Q: The target is an unannotated Actinomycetota protein, or possibly one domain of it: MIDNGGFHRIVGRQSLDIIKTGGFKVGAGEVETALLGHPSVEEVAVVGLPDGDLGQRIVAFVVGHDVQPQQLIDHVATLLNAHKRPREVRVVDELPRNAMGKVQKKLLH

The starting binder is a nanobody, numbered sequentially along its chain: QVQLVESGGGLVQAGGSLRLSCAASGFTSPIKAMAWYRQAPGKEREWVAAIFVKSGITKYADSVKGRFTISRDNAKNTVYLQMNSLKPEDTAVYYCYVADNGKYWGQGTQVTVSA

Structure prediction before any mutation:
């Protein structure tokens, strides 16, 4: 079944990574999409990093302009809900990529 | 001696078009992004559009998506805002903005859209 052409042309594939945090399963791609909606965000990669209390905590690595980490955290909490928010936003100059241009999330720590 | 020089504002009828320009000079570090904001009488300054220099990625406020286009001259530190299908609600002073080691604003250019 073919969807409307505008959706097919515009939407790229989201990350399918799942972050298990505080008893919830959170899609990294859903958080990435919410962050990409913010005017300050150029690129983003969302990962789950080890956390003693949560199992994993959601961390966003952001390339952008005039980035305010708490604003981005609040933005996600408002758009999605509180348990899906990043617990930390790290502003970086670039995301690590392989020779094919794919973001290497395992290098984000 | 950082300078942001806007031009292209004016009076236009609803449905018309204007193209704004902002030339940036005097920055000691490479500009990473350039943006447009606007401020209507009695309202707070609001973000309109941004362009990220290295990637070429553009972003727009919902109120202008599909009508405004931000672009950059690759040979210059100049950005443009092509404004089409203008509405009276677009009436505002438009400001160019660059964040570097500080926050820098142009002096603004008036856009007035008559019914």
């Amino acid at each position: 079944m073919i969807d409307n052409g505008g959706f097919h042309r515009i939407v790229g594939r989201q990350s399918l990574d799942i972050i298990k945090t505080g008893g919830f399963k959170v899609g990294a791609g859903e958080v990435e999409t919410a962050l990409l909606g913010h005017p300050s965000v150029e690129e983003v990669a969302v990962v789950g990093l080890p956390d003693g209390d949560l199992g994993q905590r959601i961390v966003a690595f952001v390339v952008g302009h005039d980035v305010q980490p708490q604003q981005l955290i609040d933005h996600v909490a408002t758009l999605l809900n509180a348990h899906k928010r990043p617990r930390e936003v790290r502003v970086v100059d670039e995301l690590p990529r392989n020779a094919m241009g794919k973001v290497q999330k395992k290098l984000l720590h | 001696q950082v300078q942001l020089v806007e031009s292209g504002g004016g009076l236009v009828q609803a449905g018309g078009s204007l193209r704004l320009s902002c030339a940036a000079s005097g920055f000691t570090s490479p500009i990473k992004a350039m943006a447009w904001y606007r401020q209507a009488p009695g309202k707070e300054r609001e973000w309109v559009a941004a362009i990220f220099v290295k990637s070429g990625i553009t972003k727009y406020a919902d109120s202008v998506k599909g009508r405004f286009t931000i672009s950059r001259d690759n040979a210059k530190n100049t950005v443009y805002l092509q404004m089409n299908s203008l509405k009276p609600e677009d009436t505002a002073v438009y400001y160019c903005y660059v964040a570097d080691n500080g926050k820098y604003w142009g002096q603004g250019t008036q856009v007035t859209v008559s019914a």

A: None of these binders has been made or tested, so all structures and binding effects are predictions.

Q: Is N101S with K103I in the binder expected to enhance or reduce affinity?

A: It is expected to reduce it. In CDR3, N101 has no steady contact and K103 only grazes target D66. The variant cannot be placed confidently. Losing a positive charge near that aspartate may matter, but such sparse contacts explain little.

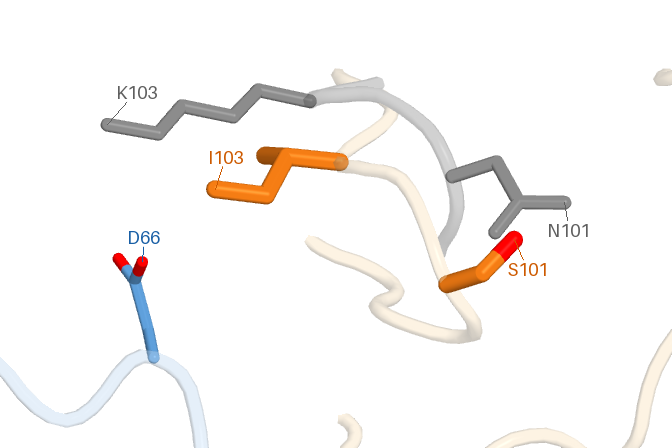
K103I and N101S near target D66, with old side chains gray, new ones orange and target residues blue. The close-ups each come from a single predicted structure, whose polar contacts are dashed; the description keeps to bonds found in a majority of the models.

Q: Can I order K32N with Y97T without worrying about losing binding?

A: No, predicted binding drops. K32 in CDR1 forms a salt bridge with target D93, while Y97 in CDR3 rests against target H65 and hydrogen-bonds to D66. The shorter replacements probably cannot reach these partners, and no reliable pose emerges.

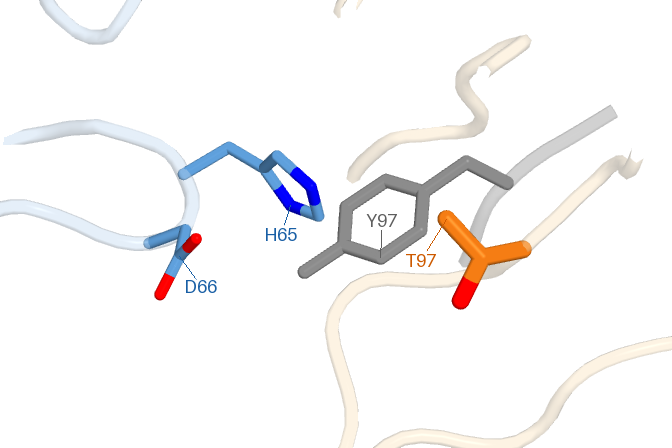
Y97T beside target H65 and D66.

Q: My colleague thinks the A33Y, T58H variant binds more poorly than the starting design. Is that true?

A: No, it is predicted to bind far more strongly and becomes the best design so far. In CDR1, Y33 keeps alanine's packing against target H65 and adds a hydrogen bond to the target's P39 backbone. Position 58 in CDR2 has no steady contact before or after. The pose shifts: binder K103 gains packing and a salt bridge with target D66, and binder Y97 moves its hydrogen bond from D66 to H65. Tyrosine's reach plausibly helps, though the substitutions come together.

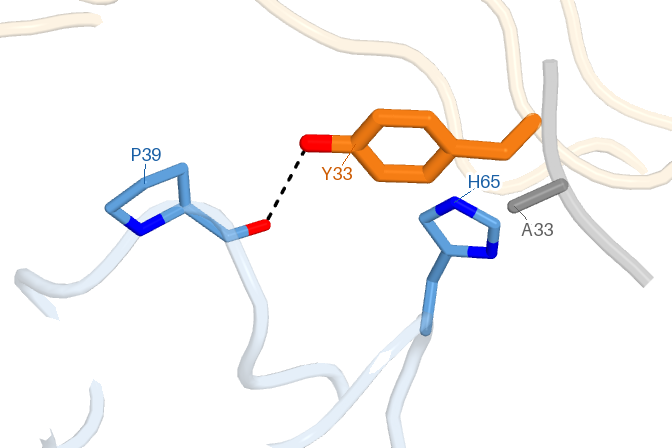
A33Y beside target P39 and H65.

Q: Is adding S55D with Y97N neutral for binding?

A: No, it is predicted to be very detrimental. S55 in CDR2 hydrogen-bonds to target E42, which aspartate would probably repel, and asparagine may lose Y97's contacts with target H65. The variant's pose is uncertain.

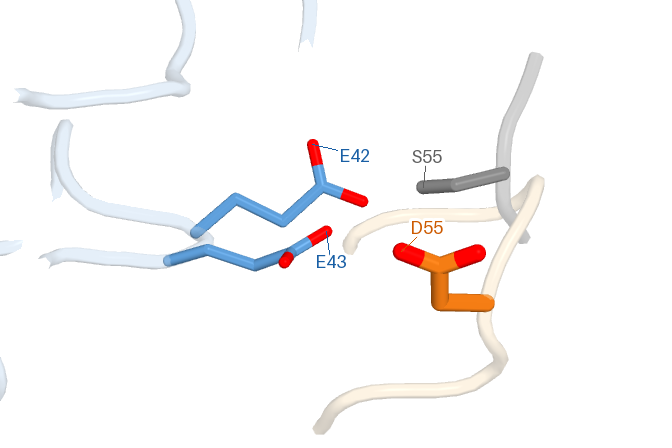
S55D beside target E42 and E43.

Q: Weaker or stronger: the binder with I57T and A99S?

A: Neither, by prediction, so they are not kept. Both original residues make only glancing contact. T57 in CDR2 now packs against and hydrogen-bonds to target E42, and S99 in CDR3 does likewise with target H65. However, binder Y97 loses its hold on H65, so gains and losses may cancel.

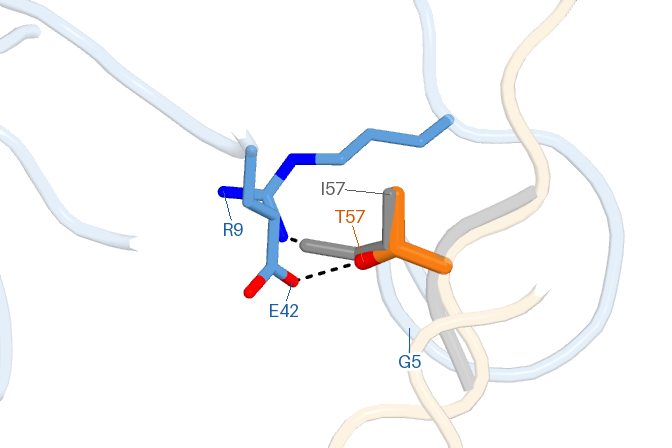
I57T with target G5, R9 and E42.

Q: Should Y33M with A99Q enhance or reduce affinity?

A: A large reduction is expected, with no dependable pose. Methionine lacks the hydroxyl that likely links Y33 to the target's P39 backbone, and glutamine may crowd target H65, which A99 just brushes.

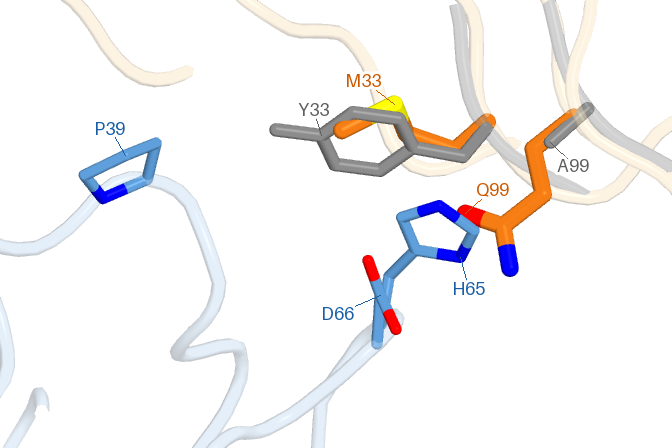
Y33M and A99Q with target P39, H65 and D66.

Q: Can I order F52L with Y97T without risking binding?

A: No, predicted binding falls sharply. F52 in CDR2 lies across target S40, V41, E42 and G64, and binder Y97 engages target H65. Removing both rings probably costs broad packing, though the new arrangement is unresolved.

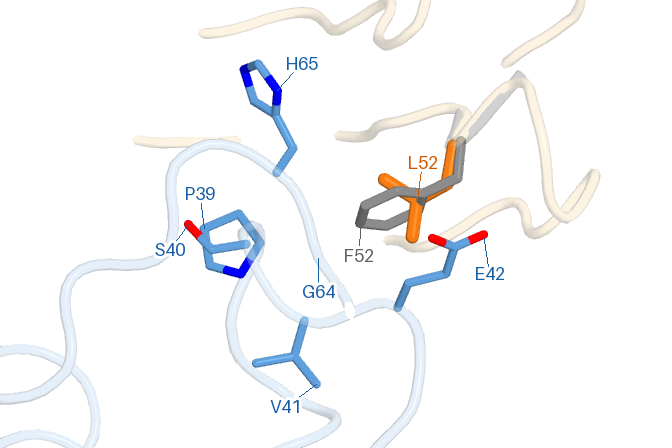
F52L with target P39 through E42, G64 and H65.

Q: Does S55R with I57T bind more poorly than the best design so far, as my colleague suspects?

A: No, modelled binding is stronger, and both substitutions are carried forward. Where S55 has a hydrogen bond to target E42, R55 packs against it, forms a salt bridge and also hydrogen-bonds to the target's D93 backbone. T57 turns a marginal contact with E42 into packing and a hydrogen bond. These gains seem to outweigh R55's closeness to the positive target R9, and the loss of binder Y97's grip on target H65 as the pose shifts.

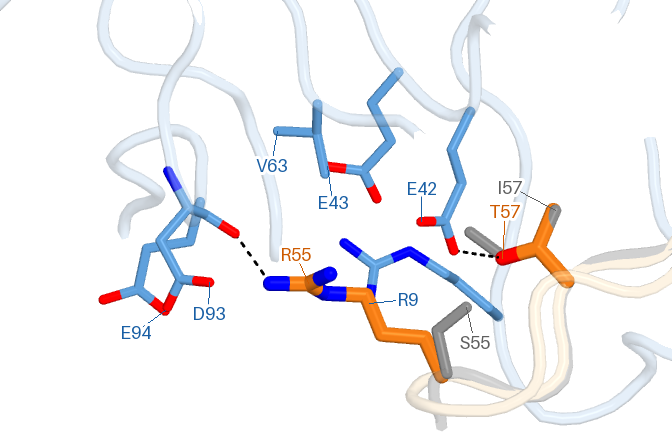
S55R and I57T with target R9, E42, E43 and D93.

Q: Is Y33T with R55H a neutral change?

A: No, it is computed to be highly detrimental, and no clear binding mode appears. Threonine is probably too short for Y33's bond to target P39. Histidine, shorter than arginine and mostly uncharged, is unlikely to keep the salt bridge with target E42.

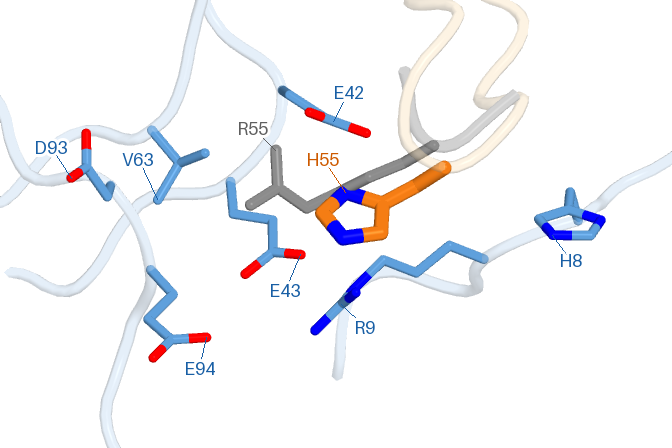
R55H with target R9, E42, E43 and D93.

Q: Weaker or stronger: F52W with Y97S?

A: Much weaker, in the prediction. W52 retains phenylalanine's packing with target V41, E42 and H65 but loses S40 and G64, while S97 gives up a faint contact with H65. The pose shifts, and although binder R55 gains a salt bridge with target E43, binder Y33 loses its bond to target P39. The larger ring may fit this surface poorly.

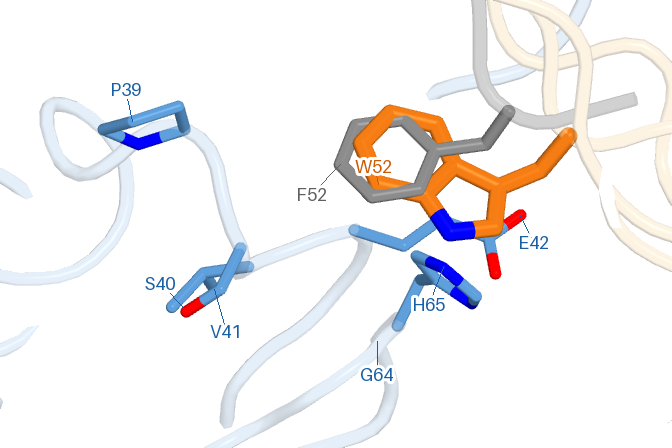
F52W with target P39 through E42, G64 and H65.

Q: Is H58T with A99S expected to raise or lower affinity?

A: It is expected to do neither, so the best design so far stands. In that design H58 hydrogen-bonds to the target's G5 backbone. Threonine loses this bond, while S99 gains packing and a hydrogen bond with target H65. Either the changes offset each other or neither matters much.

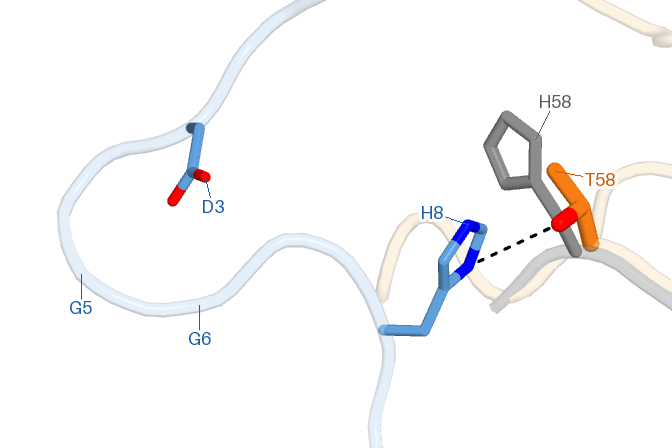
H58T with target D3, G5, G6 and H8.

Q: Could I order Y33I with F52I and count on keeping binding?

A: No, binding is predicted to drop steeply, leaving no trustworthy pose. Isoleucine cannot supply Y33's hydrogen bond to target P39, and its branched shape probably replaces F52's flat face poorly along target S40 through E42.

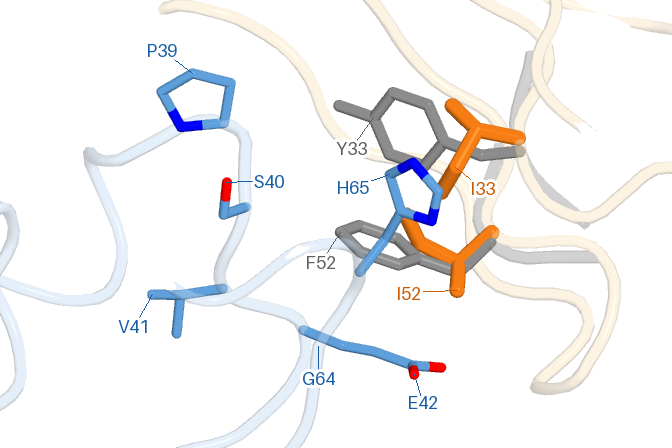
F52I and Y33I with target P39 through E42, G64 and H65.

Q: My colleague expects T57H with A99H to bind more poorly than the best design so far. Is that so?

A: Yes, the prediction agrees. H57 keeps threonine's contacts with target E42 and adds packing against target R9 and E43. H99 packs against and hydrogen-bonds to target H65, which alanine hardly reaches. The contacts do not explain the decline.

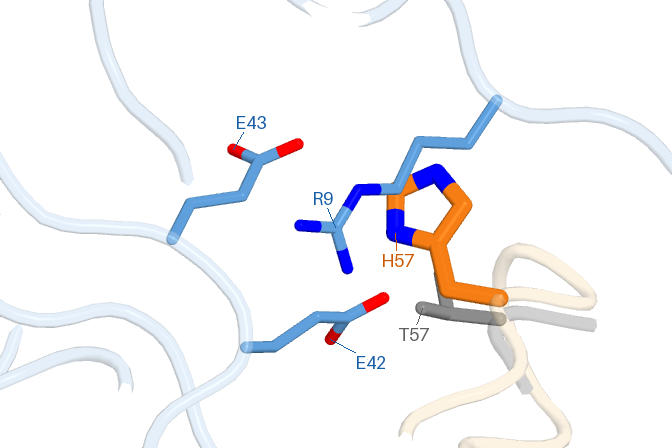
T57H with target R9, E42 and E43.

Q: Is F52L with K59T neutral as far as binding goes?

A: No, it is predicted to be very harmful, and the pose is undetermined. K59 in CDR2 hydrogen-bonds to the target backbone at L36, H38 and V41. Lysine's long arm and amino group suit such a cluster of carbonyls, which threonine probably cannot reach. F52's aromatic packing is removed too.

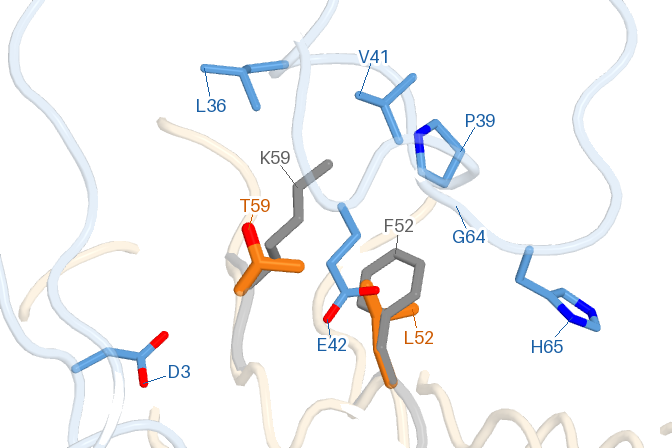
F52L and K59T with target L36, P39, V41, E42 and H65.

Q: Weaker or stronger: F52W with K59L?

A: Far weaker, as modelled, with no convincing placement. Leucine's side chain cannot donate K59's hydrogen bonds to the target backbone, and tryptophan may be too bulky for the space F52 occupies.

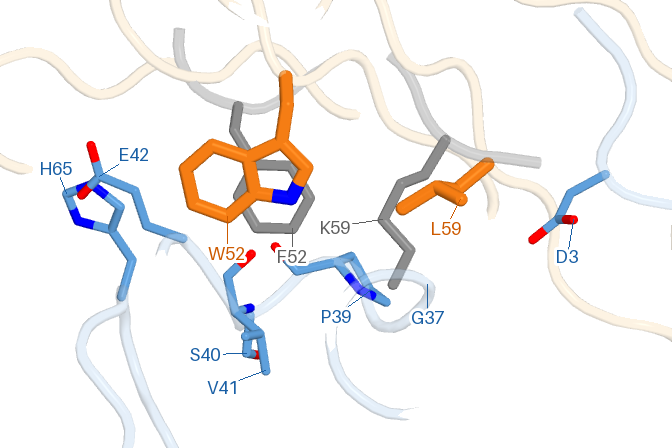
F52W and K59L with target G37, P39 through E42 and H65.

Q: Would Y33E with K103S enhance or reduce affinity?

A: It is expected to reduce it greatly. E33 only skims target P39 and H65, which tyrosine engages directly, and S103 loses lysine's packing and salt bridge with target D66. Binder F52 also loses contact with target S40, V41 and G64, suggesting that the loosening spreads.

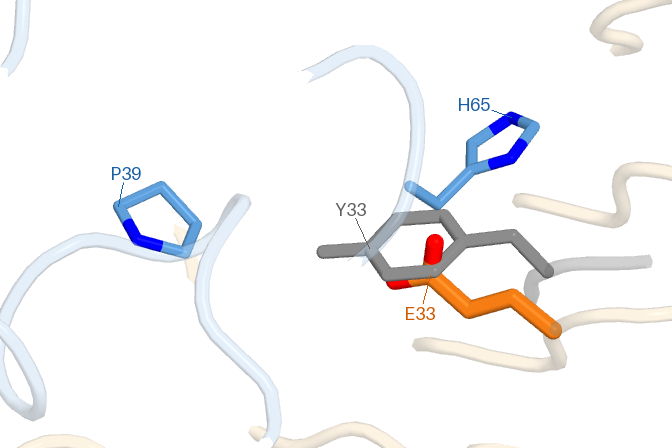
Y33E beside target P39 and H65.

Q: Can I order Y33F with T57I without sacrificing binding?

A: No, predicted binding drops. F33 still packs against target H65 and I57 against target E42, but their hydrogen bonds to target P39 and E42 disappear. The pose shifts, and binder R55 loses its bond to target D93. New contacts, from R55 to target E43 and binder Y97 to H65, apparently do not compensate. One or both hydroxyls probably matter.

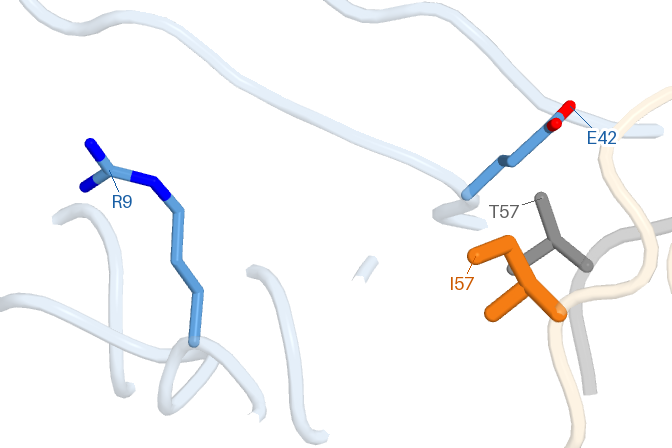
T57I beside target R9 and E42.

Q: Is my colleague right that R55D with Y97T binds more poorly than the best design so far?

A: Yes, far more poorly by prediction, and without a credible pose. Aspartate puts a negative charge where R55 pairs with target E42. Since binder Y97 only grazes target H65 here, repulsion is a plausible cause, though it is not isolated.

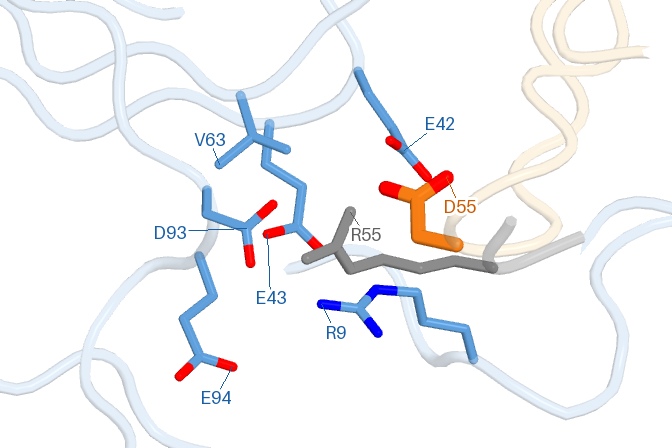
R55D with target R9, E42, E43 and D93.

Q: Which design is best overall?

A: The one carrying A33Y, S55R, I57T and T58H, which has a confidently modelled interface and is predicted to bind far better than the start: QVQLVESGGGLVQAGGSLRLSCAASGFTSPIKYMAWYRQAPGKEREWVAAIFVKRGTHKYADSVKGRFTISRDNAKNTVYLQMNSLKPEDTAVYYCYVADNGKYWGQGTQVTVSA

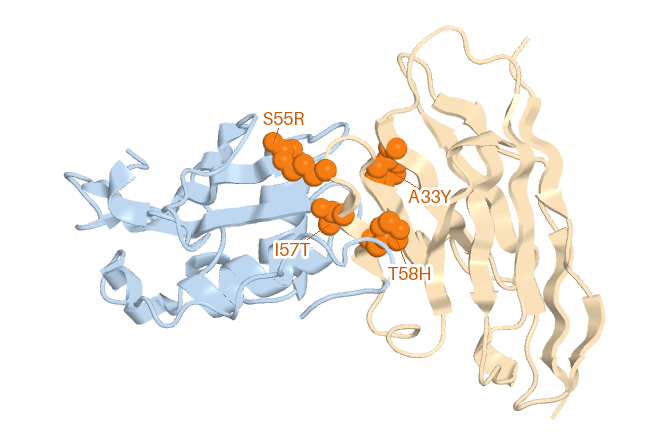
The whole final complex, with the target pale blue, the binder pale orange and side chains that differ from the start as orange spheres.

Q: What does this target want from a binder?

A: The predictions favor aromatic packing combined with hydrogen bonds to the target's backbone. On the binder, that means tyrosine at 33 to span target P39 and H65, phenylalanine at 52 to cover target S40 through E42, G64 and H65, and lysine at 59 to reach the target backbone at L36, H38 and V41. Target E42 is best served by arginine at binder position 55 and a small hydroxyl side chain at 57, while target D66 pairs with binder K103. Binder W47 and Y60 add framework packing against target P39 and D3, respectively, and position 58 appears more tolerant.

Because the substitutions come in pairs, each individual preference is an inference. With that limit, the predictions argue against aspartate at binder position 55, replacing Y33 or F52 even with another aromatic, and removing the lysines at 59 and 103.